Nanobody substitutions against a bacterial metal-binding protein

The target surface covered by this nanobody is largely helical, mixing acidic glutamates with small and hydrophobic side chains. It belongs to a bacterial metal-binding protein. All structures and binding effects described here are computed predictions, not experimental findings.

Target sequence: MIHHKHLTDIELKKLLKNKQIQYAGWLKGKIFGHLKCPSGKKNMSRKTRVFFKSIEEAESLGFRPCAKCMKEAYKTWKTIRNEQK

Starting nanobody: QVQLVESGGGLVQAGGSLRLSCAASGATEKIYISTWFRQAPGKEREFVAAVRNYNGRITYLPSVKGRFTISRDNAKNTVYLQMSSLKPEDTAVYYCGGQRYSPNDGEPDKTYWGQGTQVTVSS

A model of the two together, with the target as the first chain:
Amino acid sequence: MIHHKHLTDIELKKLLKNKQIQYAGWLKGKIFGHLKCPSGKKNMSRKTRVFFKSIEEAESLGFRPCAKCMKEAYKTWKTIRNEQK
Amino acid sequence: QVQLVESGGGLVQAGGSLRLSCAASGATEKIYISTWFRQAPGKEREFVAAVRNYNGRITYLPSVKGRFTISRDNAKNTVYLQMSSLKPEDTAVYYCGGQRYSPNDGEPDKTYWGQGTQVTVSS
């Protein structure tokens, strides 16, 4: 997990180009989604945003899929969580 | 693209056992959750079991826990559902599902479904 506030713009562009980050997350809300998610752009800042290489990394750190940009993944996550109570 | 094919369904008496298989082909390395769902006539599709492929974490529907076992053979790209102590209420079409992620092509994550295999449990 990489915090956006710790990156320069040059470092961020390099990580994106090298595919070392492929998902964005909201640290306090524990929600992750696609890098281009409109809700993420609107509701997160450099201060609150984190990045992940993979879904596996995000889920292992307790983040859930965004209900808007990852609808199918969110439905699966919600179903599984409800059965685990 | 991913293709999923279920097999192993059939008619069985109550208390019996069946093993369902879900063979996956195509870009299967991108599947991170494998699932089983079932649908009885006139009912909504119901979750049965899931396994996270990267860490092996398993979740069951409470009514099948202890009777059904989900497993995965990574070498064969195949997911199994071992069903035992079957009851008439387990009668349904069983579907396997695979959740794929596609971060590099800009497409949303997608769930792939098989065509289903019928399980019928008689009294």
């Amino acid at each position: 997990m990489i915090h956006h506030k710790h990156l320069t713009d040059i470092e961020l562009k390099k990580l994106l180009k090298n595919k070392q980050i492929q998902y964005a997350g909201w640290l306090k809300g524990k929600i992750f989604g696609h890098l281009k998610c409109p809700s993420g752009k609107k509701n997160m800042s450099r201060k609150t945003r984190v990045f992940f290489k993979s879904i596996e990394e995000a889920e292992s750190l307790g983040f859930r899929p965004c209900a808007k940009c990852m609808k199918e993944a969110y439905k699966t996550w919600k179903t599984i969580r409800n059965e685990q109570k | 693209q991913v293709q999923l094919v279920e097999s192993g369904g059939g008619l069985v008496q109550a208390g019996g056992s069946l093993r369902l298989s879900c063979a996956a082909s195509g870009a299967t390395e991108k599947i991170y959750i494998s699932t089983w769902f079932r649908q009885a006539p006139g009912k909504e599709r119901e979750f049965v079991a899931a396994v996270r492929n990267y860490n092996g974490r398993i979740t069951y529907l409470p009514s099948v826990k202890g009777r059904f076992t989900i497993s995965r053979d990574n070498a064969k790209n195949t997911v199994y559902l071992q069903m035992s102590s079957l009851k008439p209420e387990d009668t349904a079409v069983y579907y396997c599902g695979g959740q794929r992620y596609s971060p590099n092509d800009g497409e949303p994550d997608k769930t792939y479904w098989g065509q289903g295999t019928q399980v019928t449990v008689s009294s």

Numbering is sequential along each chain, not an antibody scheme. Each design is compared with the baseline, the best design so far.

1. How does Y32D rate as a change to predicted binding? Result: Harmful, most likely. In CDR1, binder Tyr32 rests against target Ile55, whereas the aspartate design has no reliable pose. A negative charge probably suits neither that hydrophobic residue nor its acidic neighbours.

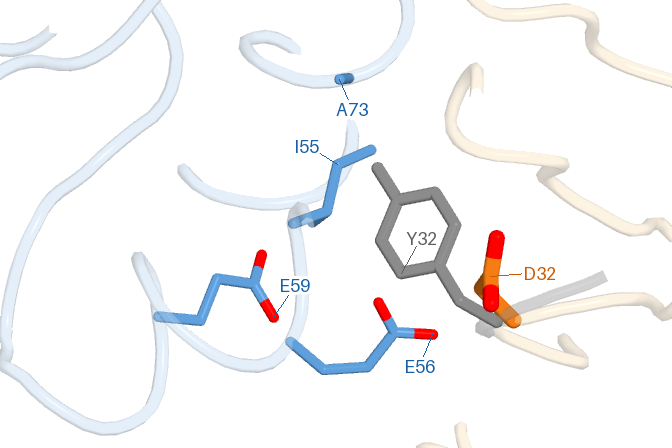
Y32D overlaid on the baseline pose, with the old side chain gray, the new one orange, and target Ile55, Glu56, Glu59 and Ala73 blue. Here and below, any dashes link polar atoms that lie close in one sampled model; the text goes by what most predictions agree on, which may be fewer bonds.

2. What is the predicted binding outcome of Y54D+P103T+N104Y? Result: A reduction. Binder Tyr54 originally touches target Glu56 and hydrogen-bonds to Glu59, while binder Pro103 and Asn104 cover target Gln22, Tyr23 and Lys19. The new design cannot be placed confidently, and no single substitution can be blamed.

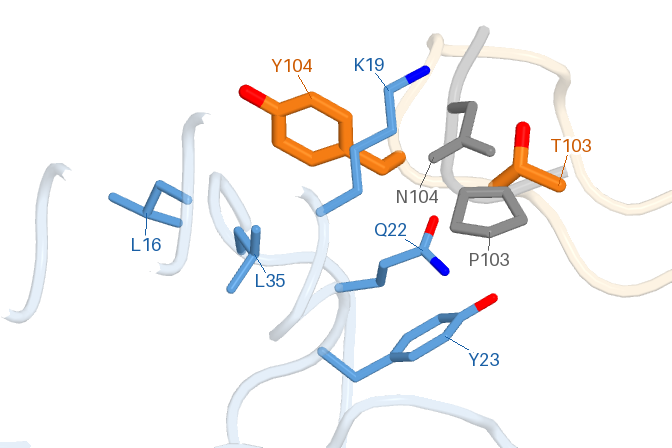
N104Y+P103T with target Leu16, Lys19, Gln22, Tyr23 and Leu35.

3. Is R52S+Q99L+D105Y predicted to be a poorer binder than the baseline? Result: No, a better one, and it becomes the baseline. Binder Tyr105 reaches target His34, Lys36, Cys37 and Pro38, where aspartate had no stable contact. Binder Leu99 lies against target Glu72, Ala73 and Thr76, giving up glutamine's hydrogen bond to the threonine. Binder Ser52 loses arginine's salt bridge to target Glu59. Added packing may outweigh the lost polar contacts, though the contributions are not separated.

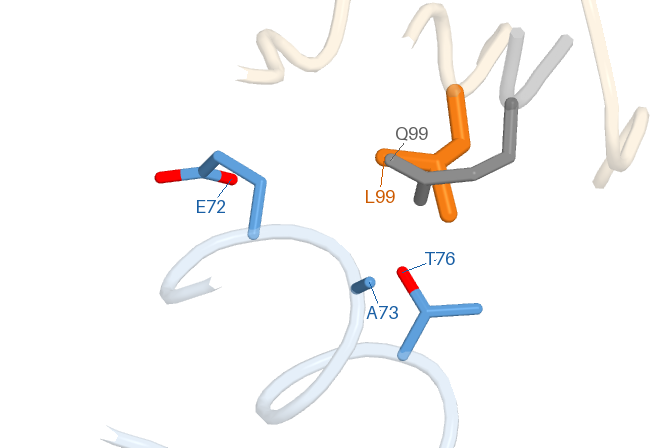
Q99L with target Glu72, Ala73 and Thr76.

4. Does N55L undermine the baseline's predicted binding? Result: No, it builds on it and is kept. In CDR2, binder Asn55 only grazes target Glu56, while leucine settles against Glu59 and Ser60, plausibly burying more surface. Binder Arg57 and Tyr101 also gain hydrogen bonds to target Glu59.

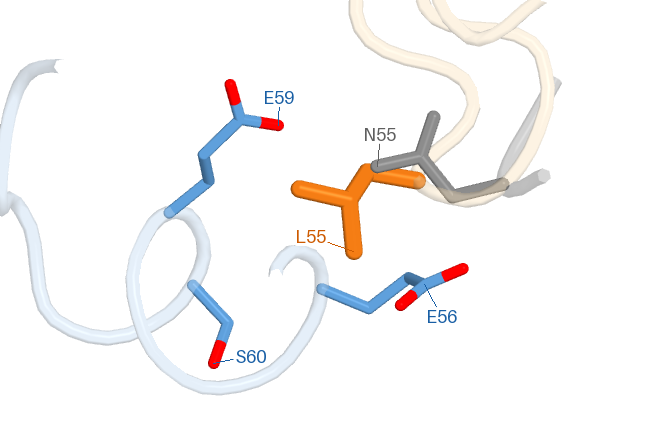
N55L with target Glu56, Glu59 and Ser60.

5. How does Y54N rate for predicted binding? Result: Harmful, most likely. Binder Asn54 keeps tyrosine's contact with target Glu56 and adds a hydrogen bond, while binder Leu55 loses target Ser60. With other hydrogen bonds also appearing, the contacts do not clearly explain the decline.

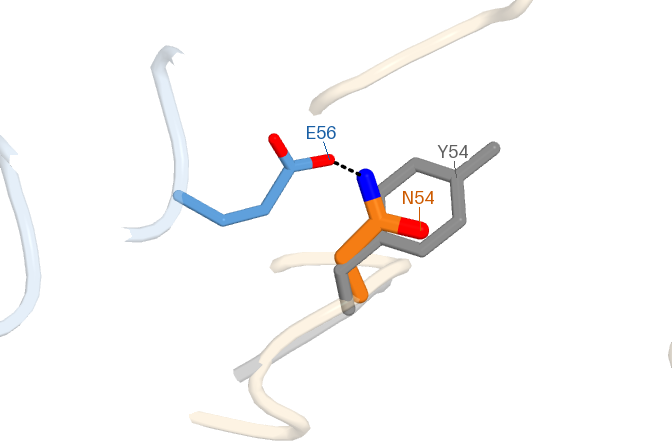
Y54N with target Glu56.

6. What does Y101P do to modelled binding? Result: A large reduction. In CDR3, binder Tyr101 nestles among target Phe32, Ile55, Met70 and Ala73 and hydrogen-bonds to Glu59. With proline, no dependable pose emerges, suggesting that this baseline relies on the tyrosine's contacts or the loop shape it allows.

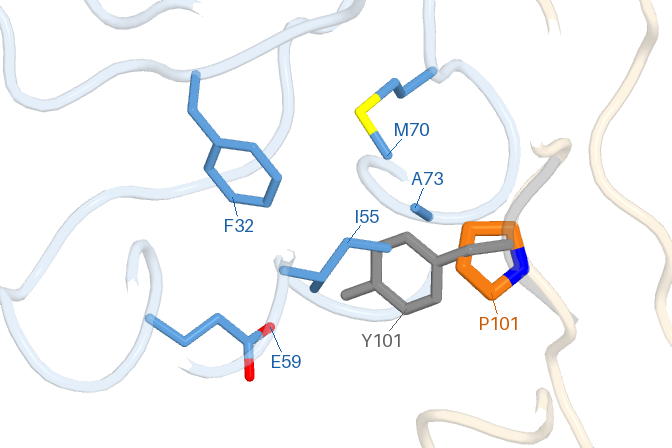
Y101P with target Phe32, Ile55, Glu59, Met70 and Ala73.

7. Is Y32G+Y54W+L55I expected to bind more poorly than the baseline? Result: No, about equally, and the baseline stays. Binder Gly32 gives up tyrosine's contacts with target Ile55 and Glu56, but binder Trp54 covers both, perhaps compensating. The binder's new isoleucine touches target Glu59 and Ser60, as leucine does.

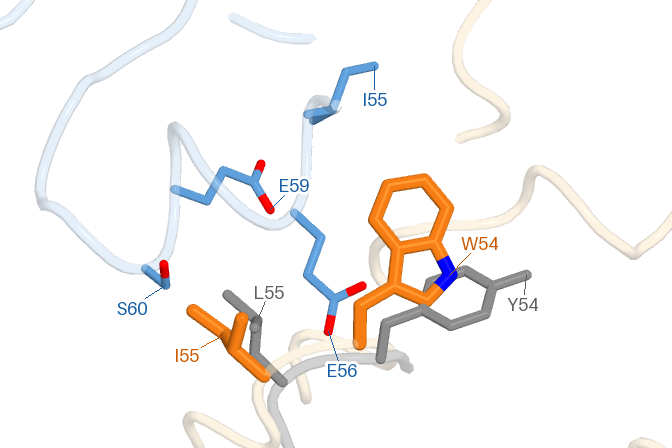
L55I+Y54W with target Ile55, Glu56, Glu59 and Ser60.

8. Does L99D+S102N+D109L undermine predicted binding? Result: Yes, severely, leaving no trustworthy pose. Binder Ser102 has little contact to lose, but binder Asp109 hydrogen-bonds to the target backbone at Lys71 and Ala73, which a leucine side chain cannot do. Replacing binder Leu99 also puts an acid where it faced target Glu72. Either change could be costly.

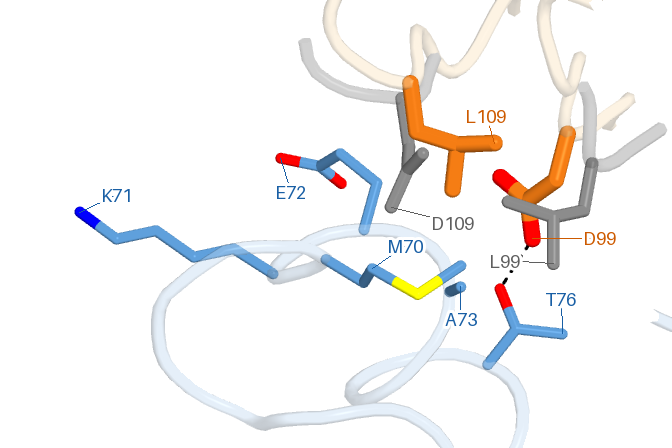
D109L+L99D with target Met70, Lys71, Glu72, Ala73 and Thr76.

9. How does K30S+I33K+Y101P rate for predicted binding? Result: Beneficial, most likely, and all three are carried forward. Binder Lys33 trades isoleucine's packing against target Thr76 and Ile80 for a salt bridge with Glu59. Binder Pro101 retains only target Ile55, and binder position 30 makes no lasting contact either way. Binder Ser52 gains a hydrogen bond to target Glu56. Since Y101P alone is damaging, its effect evidently depends on context, possibly because lysine now engages the glutamate that tyrosine releases.

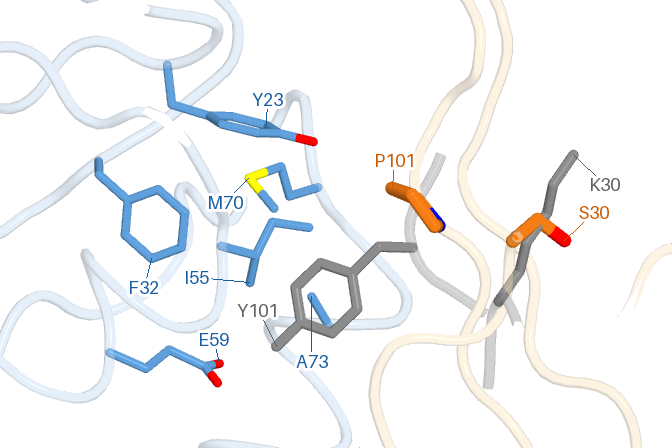
Y101P+K30S with target Tyr23, Phe32, Ile55, Glu59, Met70 and Ala73.

10. What is the computed binding outcome of Y32F+L55R+Y105D? Result: No meaningful shift, so the baseline stands. The pose differs, however. Binder residue 32 moves from target Ile55 to Arg81 and Gln84, and binder residue 55 lets go of target Glu56. Binder Asp105 pairs with target Lys78 instead of covering the His34 loop. The new contacts may offset those lost.

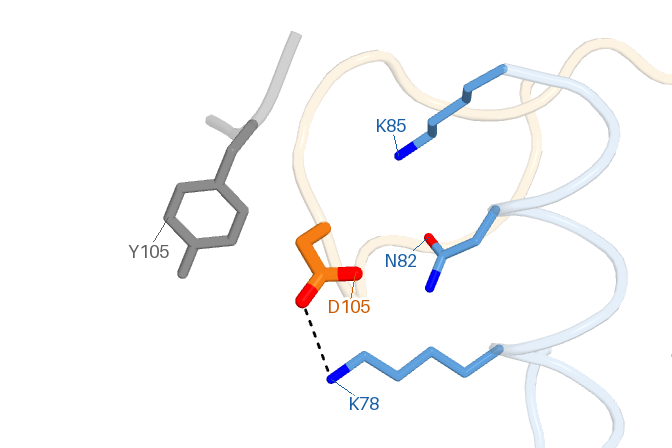
Y105D, with the baseline overlaid on the new pose, beside target Lys78, Asn82 and Lys85.

11. Is K33D+N53T+D109L predicted to be a poorer binder? Result: Yes, far poorer, with no convincing pose. Reversing the charge of binder Lys33 would turn attraction to target Glu59 into repulsion, while replacing binder Asp109 removes the carboxylate that grips the target backbone from Lys71 to Ala73. Binder Asn53 merely brushes target Glu56, so seems a less likely cause.

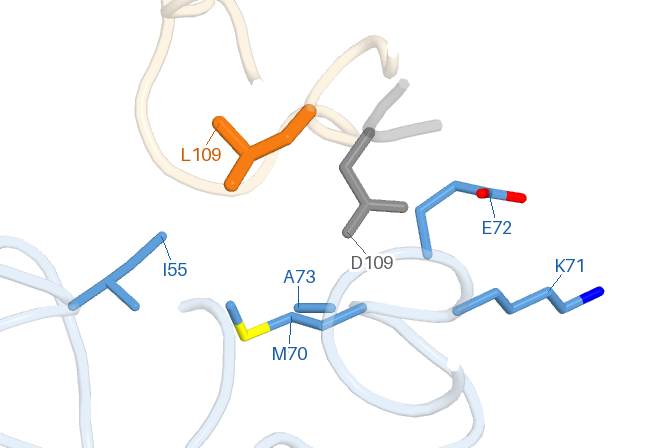
D109L overlaid on the baseline pose, with target Ile55 and Met70 through Ala73.

12. Does Y54N undermine the current baseline's predicted binding? Result: No, it keeps pace, but is not adopted. Binder Asn54 preserves the packing and backbone hydrogen bond to target Glu56 and adds a side-chain bond. Unlike in design 5, this position already holds on through its backbone, which may make the ring dispensable.

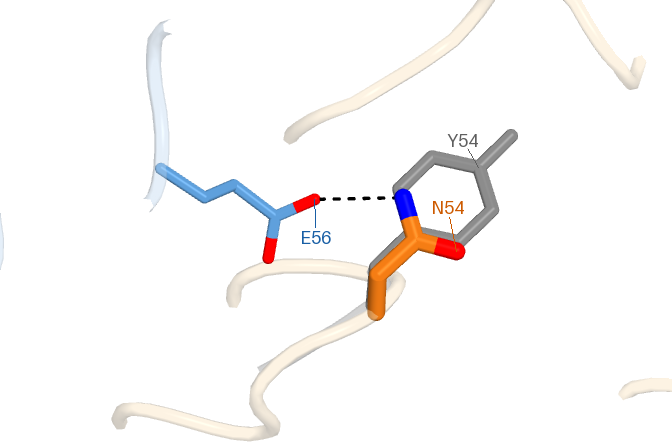
Y54N beside target Glu56.

13. How does E29S+Y54N+K110T rate for modelled binding? Result: Neutral, most likely, leaving the baseline unchanged. Binder Asn54 again adds a hydrogen bond to target Glu56. Before and after, binder position 29 lacks a stable contact and position 110 only skims target Glu72, so the interface changes little.

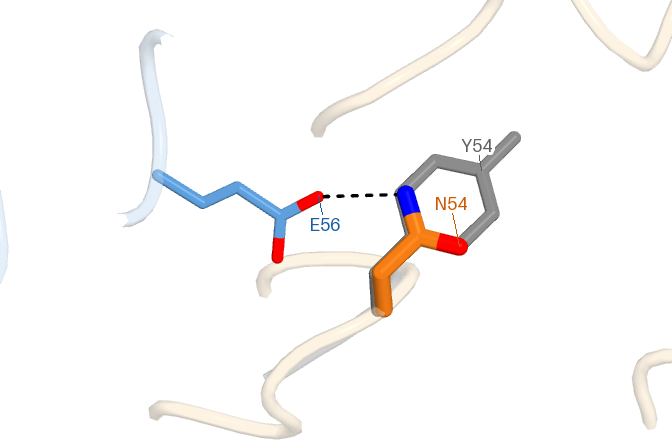
Y54N shown with target Glu56.

14. What is the expected binding outcome of E29S+Y54N+G106D? Result: A large reduction. The pose shifts, binder residue 54 leaves target Glu56, and framework hydrogen bonds to target Glu83 and Gln84 disappear. Design 13 tolerates the other two substitutions, which points to G106D. Binder position 106 has no steady contact in either form, so the loop may need glycine's flexibility or lack of charge.

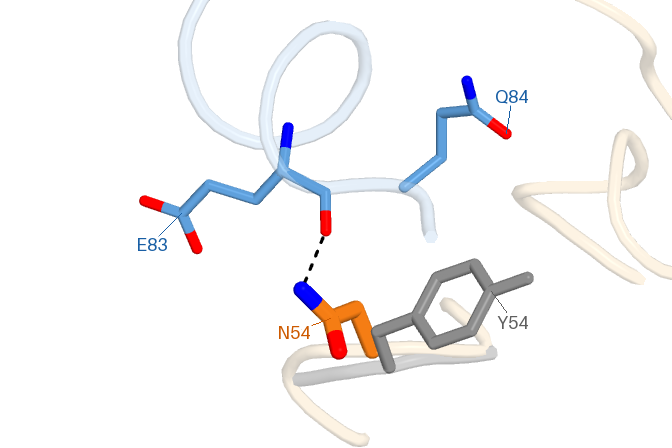
Y54N, with the baseline overlaid on the new pose, beside target Glu83 and Gln84.

15. Is L55I+P101H+T111S modelled as a poorer binder? Result: Yes, much poorer. Binder Ile55 and Ser111 preserve the contacts with target Glu56 and Glu72, and binder His101 adds target Tyr23 and Met70 to proline's footprint. These contacts do not explain the loss, although binder Glu46 now approaches target Glu83 and may repel it.

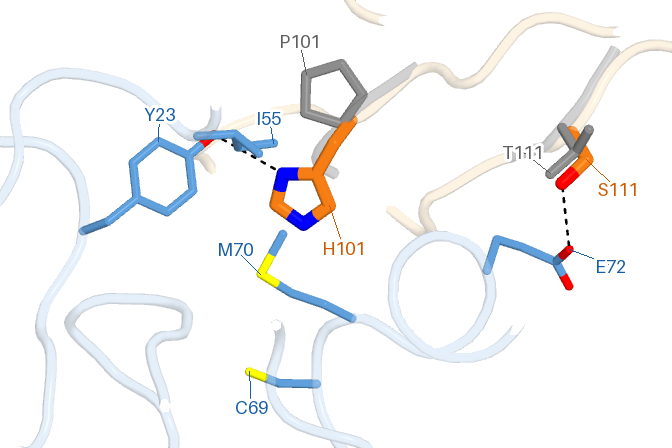
P101H+T111S with target Tyr23, Ile55, Cys69, Met70 and Glu72.

16. Does T35S+Y54T+Y105D undermine the baseline's predicted binding? Result: Yes, greatly. In a different pose, binder residue 54 exchanges target Glu56 for Gln84, and binder residue 105 leaves the target's His34 loop for salt bridges with Arg81 and Lys85. Binder position 35 remains marginal. Both designs containing Y105D change pose, suggesting that the tyrosine helps set the orientation, though neither isolates it.

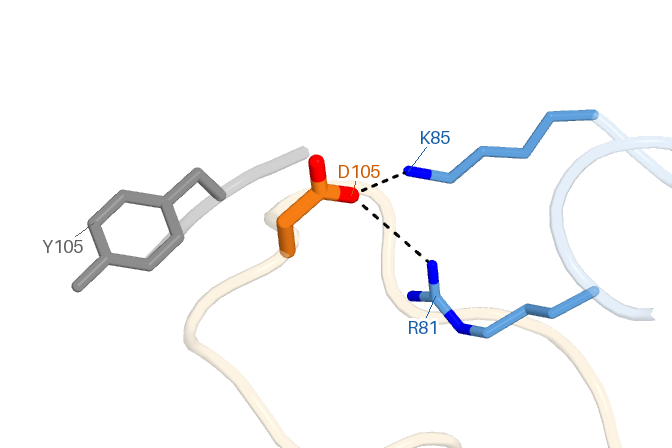
Y105D, with the baseline overlaid on the new pose, beside target Arg81 and Lys85.

The best overall is design 9, carrying K30S+I33K+R52S+N55L+Q99L+Y101P+D105Y. It is predicted to bind far better than the starting nanobody, with moderate confidence in its modelled interface.

Final sequence: QVQLVESGGGLVQAGGSLRLSCAASGATESIYKSTWFRQAPGKEREFVAAVSNYLGRITYLPSVKGRFTISRDNAKNTVYLQMSSLKPEDTAVYYCGGLRPSPNYGEPDKTYWGQGTQVTVSS

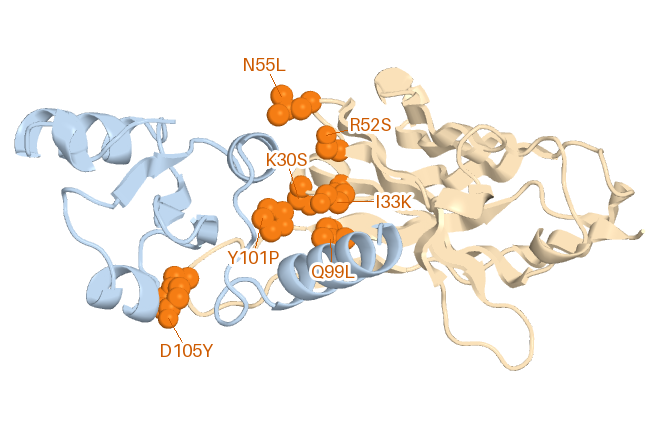
The final complex, with the target pale blue, the binder pale orange and side chains that differ from the start as orange spheres.

What does this target want from a binder? Along the acidic helix, the predictions favor a positive side chain at binder position 33 for target Glu59, and an aliphatic one at binder position 55, where leucine is the only substitution to help on its own. Target Glu56 takes hydrogen bonds from binder Ser52 and the CDR2 backbone.

In CDR3, they favor binder Leu99 against target Ala73 and Thr76, an aromatic ring at binder position 105 on the target's His34 loop, and binder Asp109 to engage the target backbone from Lys71 to Ala73. The framework, including binder Phe37 and Phe47, covers the target's last helix. Much of this support comes from combined substitutions, and the best choices at binder positions 54 and 101 depend on context.

The predictions disfavor aspartate at binder position 32 and, less directly, at 33, 99 and 106, as well as leucine at 109. On this glutamate-rich surface, new negative charge is risky, and an extra hydrogen bond does not by itself improve predicted binding.